Q: What surface does this antibody Fv cover on its target, the bacterial FeS assembly protein IscX?

Target sequence: MKWTDVRDIAIELVESKPDVDPLTVRFTDLQEWVMALPGFEDEQERCNEKILEAIQMMWIDERD

Starting Fv: VH: QVQLQQSGPRLVRPSQTLSLTCAISGDSISAGGRYWSWIRQSPSRGLEWLGRTLPYRSGSNDYAVSVKSRITVNPDTSRNQFTLQLNSVTPEDTALYYCARDDMVIIVFGFDYWGQGTLVTVSS VL: QSALTQPASVSGSPGQSITISCTGTSSDVGRFNYFSWYQQHPDKAPKVLLYDVSKRPSGVSSRFSGSKSGNTASLTISGLQAEDQADYHCSSDGSDGTYVFGGGTKLTVL

In silico complex, binder last:
Amino acid sequence: MKWTDVRDIAIELVESKPDVDPLTVRFTDLQEWVMALPGFEDEQERCNEKILEAIQMMWIDERD
Amino acid sequence: QVQLQQSGPRLVRPSQTLSLTCAISGDSISAGGRYWSWIRQSPSRGLEWLGRTLPYRSGSNDYAVSVKSRITVNPDTSRNQFTLQLNSVTPEDTALYYCARDDMVIIVFGFDYWGQGTLVTVSS
Amino acid sequence: QSALTQPASVSGSPGQSITISCTGTSSDVGRFNYFSWYQQHPDKAPKVLLYDVSKRPSGVSSRFSGSKSGNTASLTISGLQAEDQADYHCSSDGSDGTYVFGGGTKLTVL
Repeated sequence: MKWTDVRDIAIELVESKPDVDPLTVRFTDLQEWVMALPGFEDEQERCNEKILEAIQMMWIDERD
Repeated sequence: QVQLQQSGPRLVRPSQTLSLTCAISGDSISAGGRYWSWIRQSPSRGLEWLGRTLPYRSGSNDYAVSVKSRITVNPDTSRNQFTLQLNSVTPEDTALYYCARDDMVIIVFGFDYWGQGTLVTVSS
Repeated sequence: QSALTQPASVSGSPGQSITISCTGTSSDVGRFNYFSWYQQHPDKAPKVLLYDVSKRPSGVSSRFSGSKSGNTASLTISGLQAEDQADYHCSSDGSDGTYVFGGGTKLTVL
């Protein structure tokens, strides 16, 4: 799972962080949580705010 | 299928505001995982990304440095559309304007759907 | 100046392979982690050919392939056909939330 797998990452966050409101998350925390996900294999320098924002938006949608 | 339909005036006088609208069908501007952008094309500059917006997150807009002081991109979730406003135009803003979807789910970092283009001429 | 440098034109004969390069000019204007390529026929909007360097959207021919080395991405078109005559644009991630395009390459099929 890599940074470009935005939907898969969001699905994992719904399961691992059910009590977190995605609208309140700090992007530094979000980056750390994604990099700690089981099966995540990508480089930190390939992360950017556009990706983190897309993950956050998809996380909101997947909670429904 | 997703379709982007553009509208707006094709002739604008210098110093006025250029306004264009992009109507979306087959997708929702409120859906996560995608951005909605304006891109223009001219013979001298080629393709030029101008900016993007997200409909439900304040402060998520990003604009190209070259137009940052003059541009606004606004969502309209009730009509499933988004707009471009470019203030204080000059003849240098004459270009073919496109709206485009930047999908971060399937076609990551790619503009997978484009509007039909609107040639806007800025002249007296 | 474009943040990405492409040759202004390339040409090839039917059946040949051709390669178009796209190079990031400075780290001040882009991070250049993600490259995409667009084909544009006259009077048409661009159409995405490749994203994330080498990935093809559904419906794009496997004759189009991509690679990257450092800040240089390459589009290769194999088995060149007359219909491939078009403008080709590369794009990449700019600085924080921005997006940049190359100047475009006109491909002529002779």

A: A mostly helical patch, where the target's hydrophobic Ile51, Ala54, Met57 and Met58 lie among charged Arg46, Lys50, Glu53 and Asp61, with Thr4 on a nearby loop. All structures and binding outcomes here are predictions, with no measurements behind them. Numbering runs sequentially along each chain, without an antibody numbering scheme.

Q: With the starting Fv as the baseline, how does light-chain Gly97Asn compare in affinity?

A: It is predicted to match the baseline closely and is not kept. This CDR-L3 glycine has no consistent contact, whereas asparagine hydrogen-bonds to the target's Glu49 and Lys50 backbone. Those bonds may only repay the cost of shedding water.

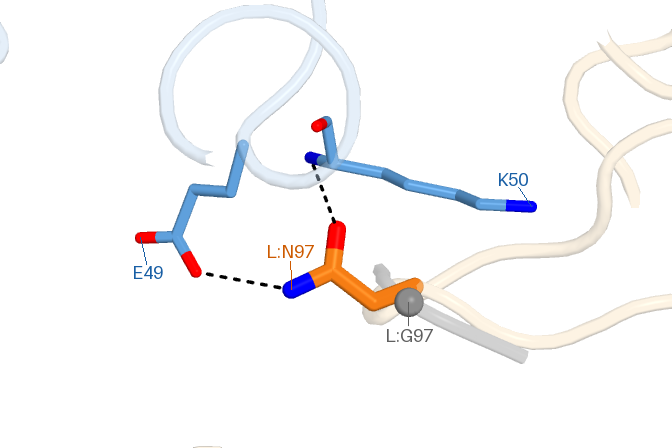
Light-chain Gly97Asn beside target Glu49 and Lys50, with the old residue gray, the new one orange and target residues blue. Here and below, any dashes link polar atoms that lie close in one sampled model; the text counts only contacts that most of the models share.

Q: Are heavy-chain Gly33Val and light-chain Tyr34Gln tolerated together?

A: No, predicted affinity falls sharply, so the baseline stands. The CDR-H1 glycine grazes target Ala54, Met57 and Met58. The CDR-L1 tyrosine rests against target Thr4, Arg46 and Ile51 and hydrogen-bonds to the Arg46 backbone. The variant cannot be placed reliably, and either crowding by valine or loss of the ring could be responsible.

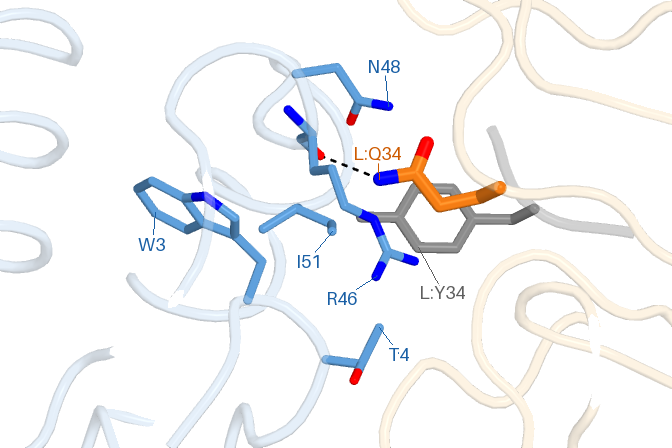
Light-chain Tyr34Gln with target Thr4, Arg46 and Ile51.

Q: How does heavy-chain Tyr35Asp affect recognition?

A: Modelled recognition looks essentially the same, and tyrosine stays. From CDR-H1, it lies against target Lys50 and Met57 and hydrogen-bonds to Glu53 and the Lys50 backbone. Aspartate trades these for a salt bridge to Lys50, which may compensate, though other contacts shift too.

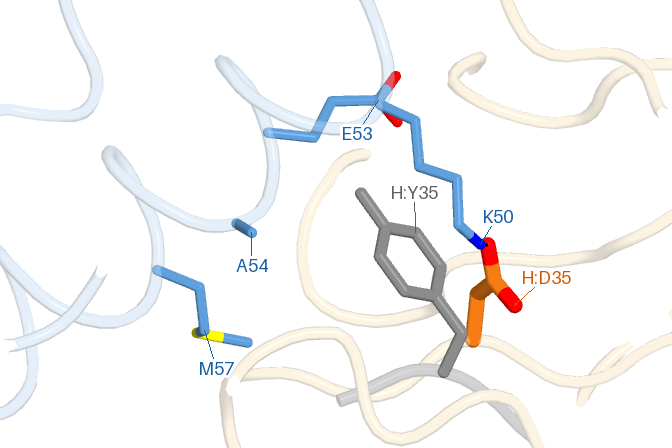
Heavy-chain Tyr35Asp with target Lys50, Glu53 and Met57.

Q: How does heavy-chain Tyr35Lys compare with the baseline?

A: It falls far short in predicted affinity and is dropped. No dependable structure shows what replaces the tyrosine's contacts. Since aspartate is tolerated here, repulsion from target Lys50 is a likelier cause than losing the ring alone.

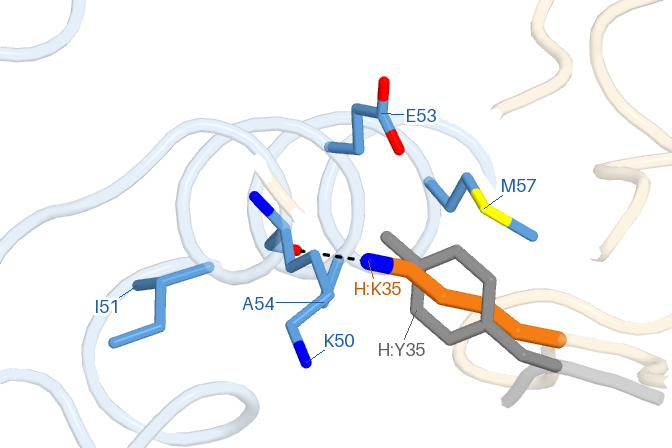
Heavy-chain Tyr35Lys with target Lys50, Glu53 and Met57.

Q: Is light-chain Tyr34Lys tolerated without loss of affinity?

A: No, a large loss is predicted, and tyrosine remains. The variant's position on the target is uncertain. Lysine plausibly cannot cover target Thr4 and Ile51 as the ring does, and it may repel Arg46.

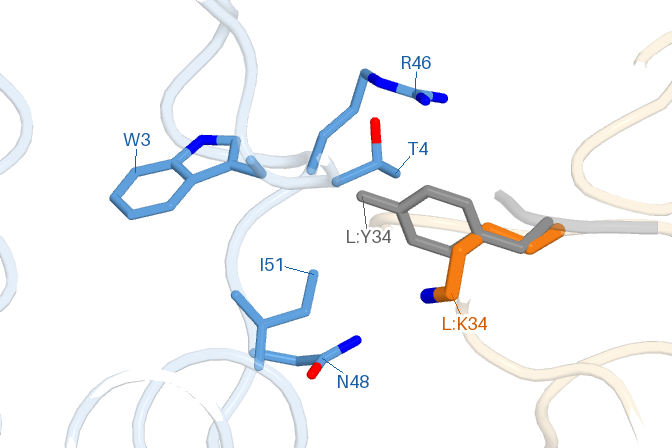
Light-chain Tyr34Lys, overlaid on the earlier design's pose, with target Thr4, Arg46 and Ile51.

Q: What does heavy-chain Val108Pro do to recognition?

A: Predicted recognition improves, making this the new baseline. Both residues sit against target Thr4, so contacts do not explain the gain. Proline restricts the backbone and may steady CDR-H3.

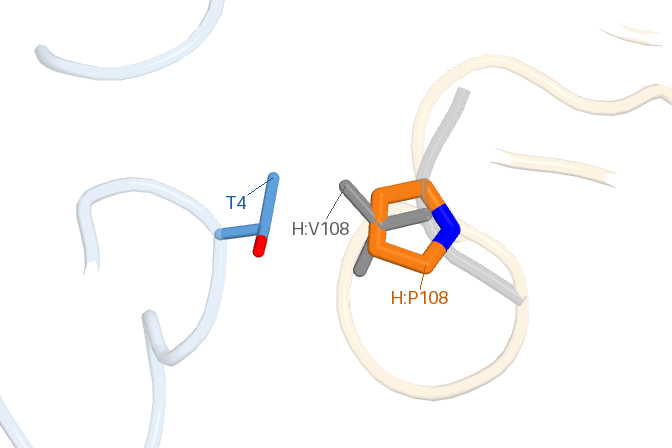
Heavy-chain Val108Pro with target Thr4.

Q: How does adding heavy-chain Gly32Ala compare?

A: It is predicted to outperform the baseline and carries forward. In CDR-H1, glycine's backbone hydrogen bond to target Asp61 gives way to alanine nestling against Met57 and Asp61. The methyl group may fill a small gap, although contacts also change elsewhere in both antibody chains.

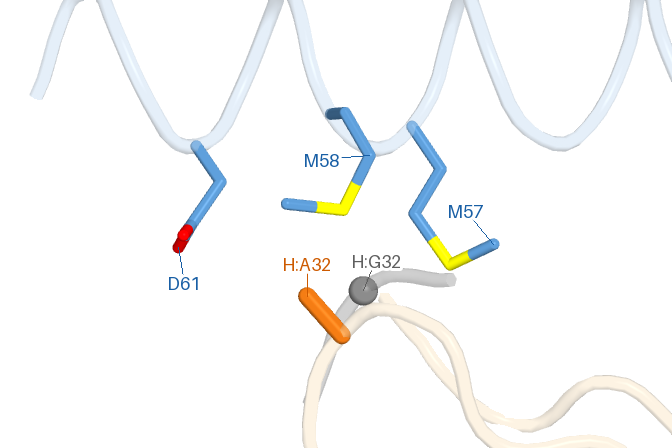
Heavy-chain Gly32Ala with target Met57, Met58 and Asp61.

Q: Is light-chain Gly97Asn tolerated on this baseline?

A: Yes, with computed affinity about unchanged, so it is not adopted. Glycine now brushes target Lys50, while asparagine again bonds to Glu49 and the Lys50 backbone. Extra hydrogen bonds need not bring a net benefit.

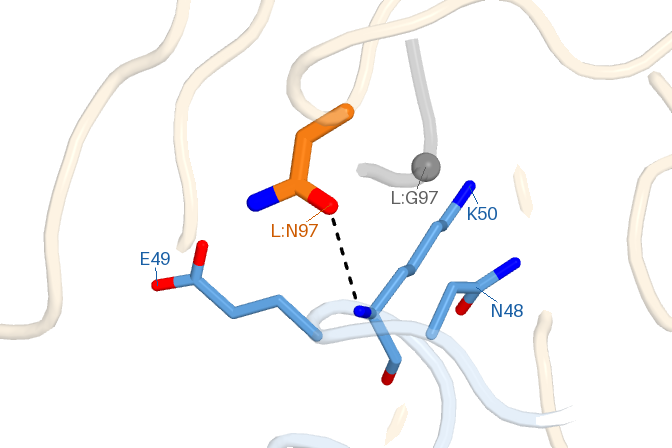
Light-chain Gly97Asn with target Asn48, Glu49 and Lys50.

Q: What is the effect of heavy-chain Met104Val on recognition?

A: It looks much the same in the predictions, and methionine stays. This CDR-H3 residue meets target Lys50, Ile51 and Ala54; valine keeps Ala54 and exchanges the others for Val6. The patch seems to accept either hydrophobic shape.

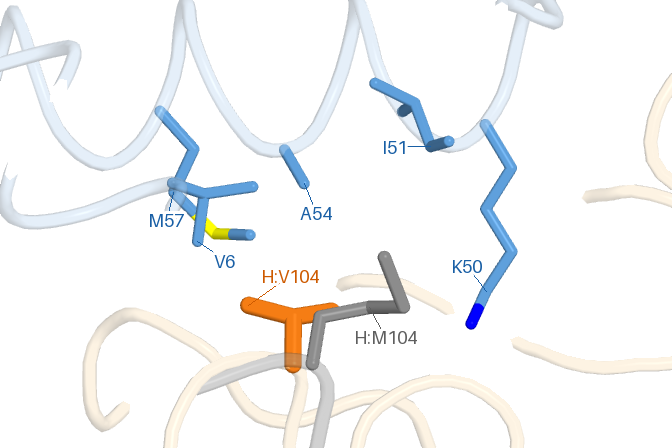
Heavy-chain Met104Val with target Val6, Lys50, Ile51 and Ala54.

Q: Where does light-chain Tyr34Asp stand against the baseline?

A: Far below it in expected affinity, so it is set aside. Aspartate forms a salt bridge with target Arg46 but gives up tyrosine's hydrogen bond and its fit against Thr4, Arg46 and Ile51. With either charge faring badly here, the ring's broad coverage is probably what matters.

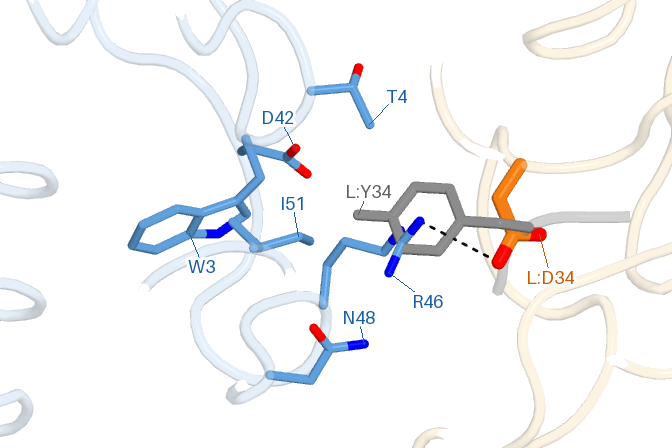
Light-chain Tyr34Asp with target Thr4, Arg46 and Ile51.

Q: Does the binder tolerate light-chain Gly97Ser?

A: Yes, predicted affinity holds level, and the baseline is unchanged. Glycine skims target Lys50, and serine only skims Glu49 and Lys50. Contacts appear elsewhere, including a salt bridge from heavy-chain Arg52 to target Glu53, without evident benefit.

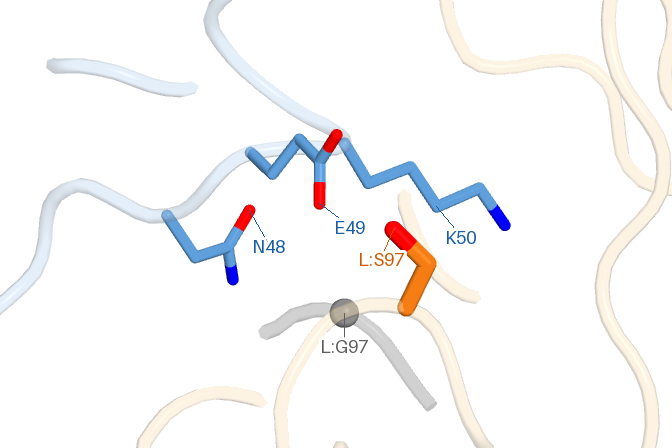
Light-chain Gly97Ser with target Asn48, Glu49 and Lys50.

Q: How does recognition respond to heavy-chain Ala32Arg?

A: Modelled recognition suffers, so alanine stays. Arginine keeps the contacts with target Met57 and Asp61, reaches Ile60 and adds a salt bridge to Asp61. Meanwhile, heavy-chain Arg57 loses touch with target Ile60, among other shifts. Accommodating the long side chain may cost more than the bridge returns.

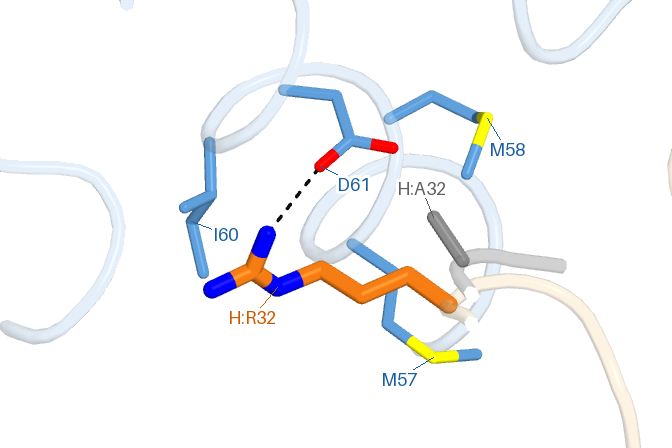
Heavy-chain Ala32Arg with target Met57, Ile60 and Asp61.

Q: How does a step combining heavy-chain Arg57Leu and light-chain Tyr99Asp compare?

A: It beats the baseline in predicted affinity, and both replacements are kept. In CDR-H2, arginine's contact with target Ile60 and salt bridge to Asp64 give way to leucine lying against Glu53, Gln56 and Met57. In CDR-L3, a hydrogen bond to target Lys50 becomes a salt bridge. Either the nonpolar fit or the charge pairing could help; this step cannot separate them.

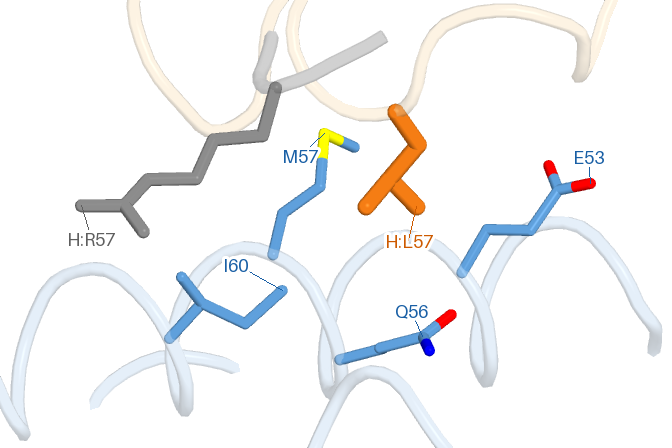
Heavy-chain Arg57Leu, with the old binder overlaid on the new pose, beside target Glu53, Gln56, Met57 and Ile60.

Q: Are heavy-chain Arg52Ser and Leu54Val tolerated together?

A: Yes, and predicted affinity even improves, so both CDR-H2 replacements join the baseline. Arginine presses a positive charge close to target Lys50, whereas serine makes no lasting contact. Valine retains leucine's contact with target Met57 but leaves Glu53. Relief of repulsion is plausible, though neither replacement is assessed alone.

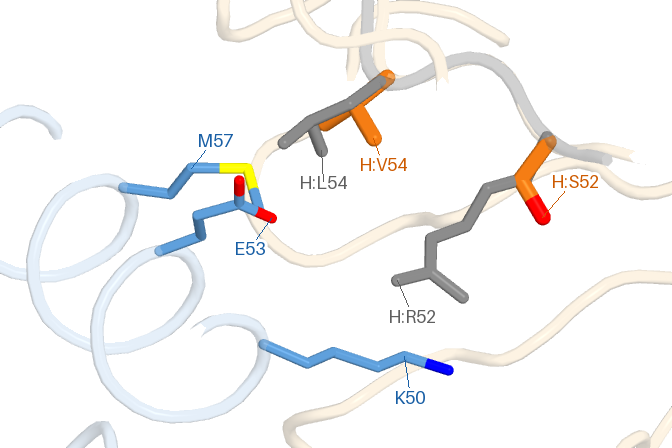
Heavy-chain Arg52Ser and Leu54Val with target Lys50, Glu53 and Met57.

Q: What do light-chain Asp93Asn and Asp99Glu do to recognition?

A: Computed recognition is essentially the same, and neither CDR-L3 replacement is kept. Light-chain position 93 grazes target Asn48 either way. Light-chain Asp99 only brushes target Lys50 in this baseline, and the longer glutamate makes a salt bridge. However, light-chain Arg31 loses hydrogen bonds to the target backbone at Glu45 and Cys47, perhaps offsetting it.

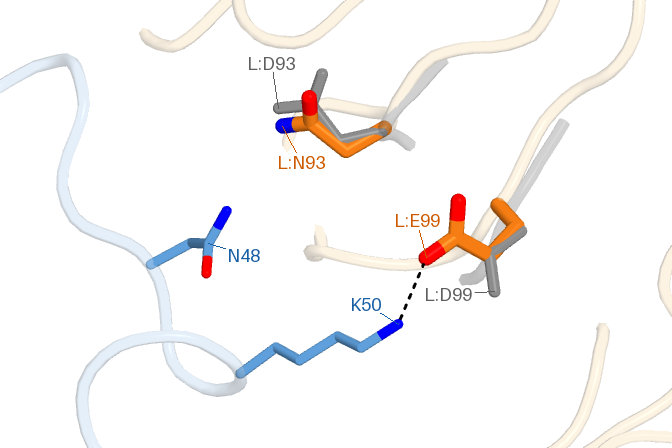
Light-chain Asp93Asn and Asp99Glu with target Asn48 and Lys50.

Q: Which design ranks best overall?

A: The one carrying heavy-chain Gly32Ala, Arg52Ser, Leu54Val, Arg57Leu and Val108Pro with light-chain Tyr99Asp. It is predicted to bind far better than the starting Fv, and its interface is modelled with confidence.

Its sequence: VH: QVQLQQSGPRLVRPSQTLSLTCAISGDSISAAGRYWSWIRQSPSRGLEWLGSTVPYLSGSNDYAVSVKSRITVNPDTSRNQFTLQLNSVTPEDTALYYCARDDMVIIPFGFDYWGQGTLVTVSS VL: QSALTQPASVSGSPGQSITISCTGTSSDVGRFNYFSWYQQHPDKAPKVLLYDVSKRPSGVSSRFSGSKSGNTASLTISGLQAEDQADYHCSSDGSDGTDVFGGGTKLTVL

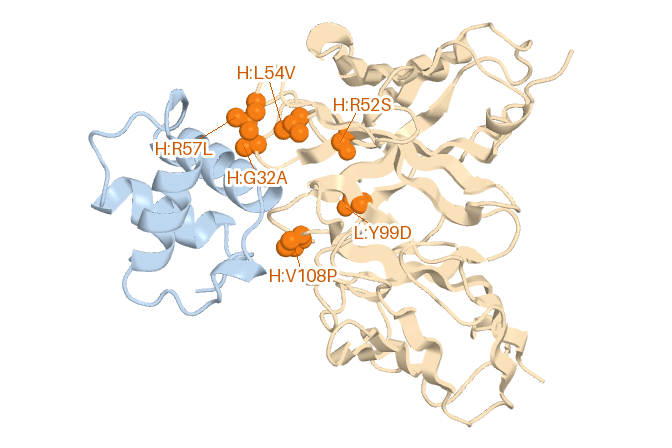
The whole final complex, with the target pale blue, the binder pale orange and side chains that differ from the start as orange spheres.

Q: What does this target want from a binder?

A: The predictions favor tyrosine at light-chain 34, covering target Thr4, Arg46 and Ile51. Around it, light-chain Arg31 and Asn33 bond to the target backbone, and light-chain Asp52 pairs with target Arg46, though these are never varied.

Around target Met57, they favor compact nonpolar residues: heavy-chain Ala32, Val54 and Leu57, the latter two supported only in paired steps. In CDR-H3, proline is preferred at heavy-chain 108 and methionine or valine serves at 104, while heavy-chain Val105 and Phe109 cover target Met58 and Ile51, respectively.

Target Lys50 appears to suit neutral or acidic neighbors, such as heavy-chain Asp102, tyrosine or aspartate at heavy-chain 35, and either acid at light-chain 99. The predictions argue against positive charge near that lysine, arginine at heavy-chain 32, and trading the light-chain Tyr34 ring for a salt bridge.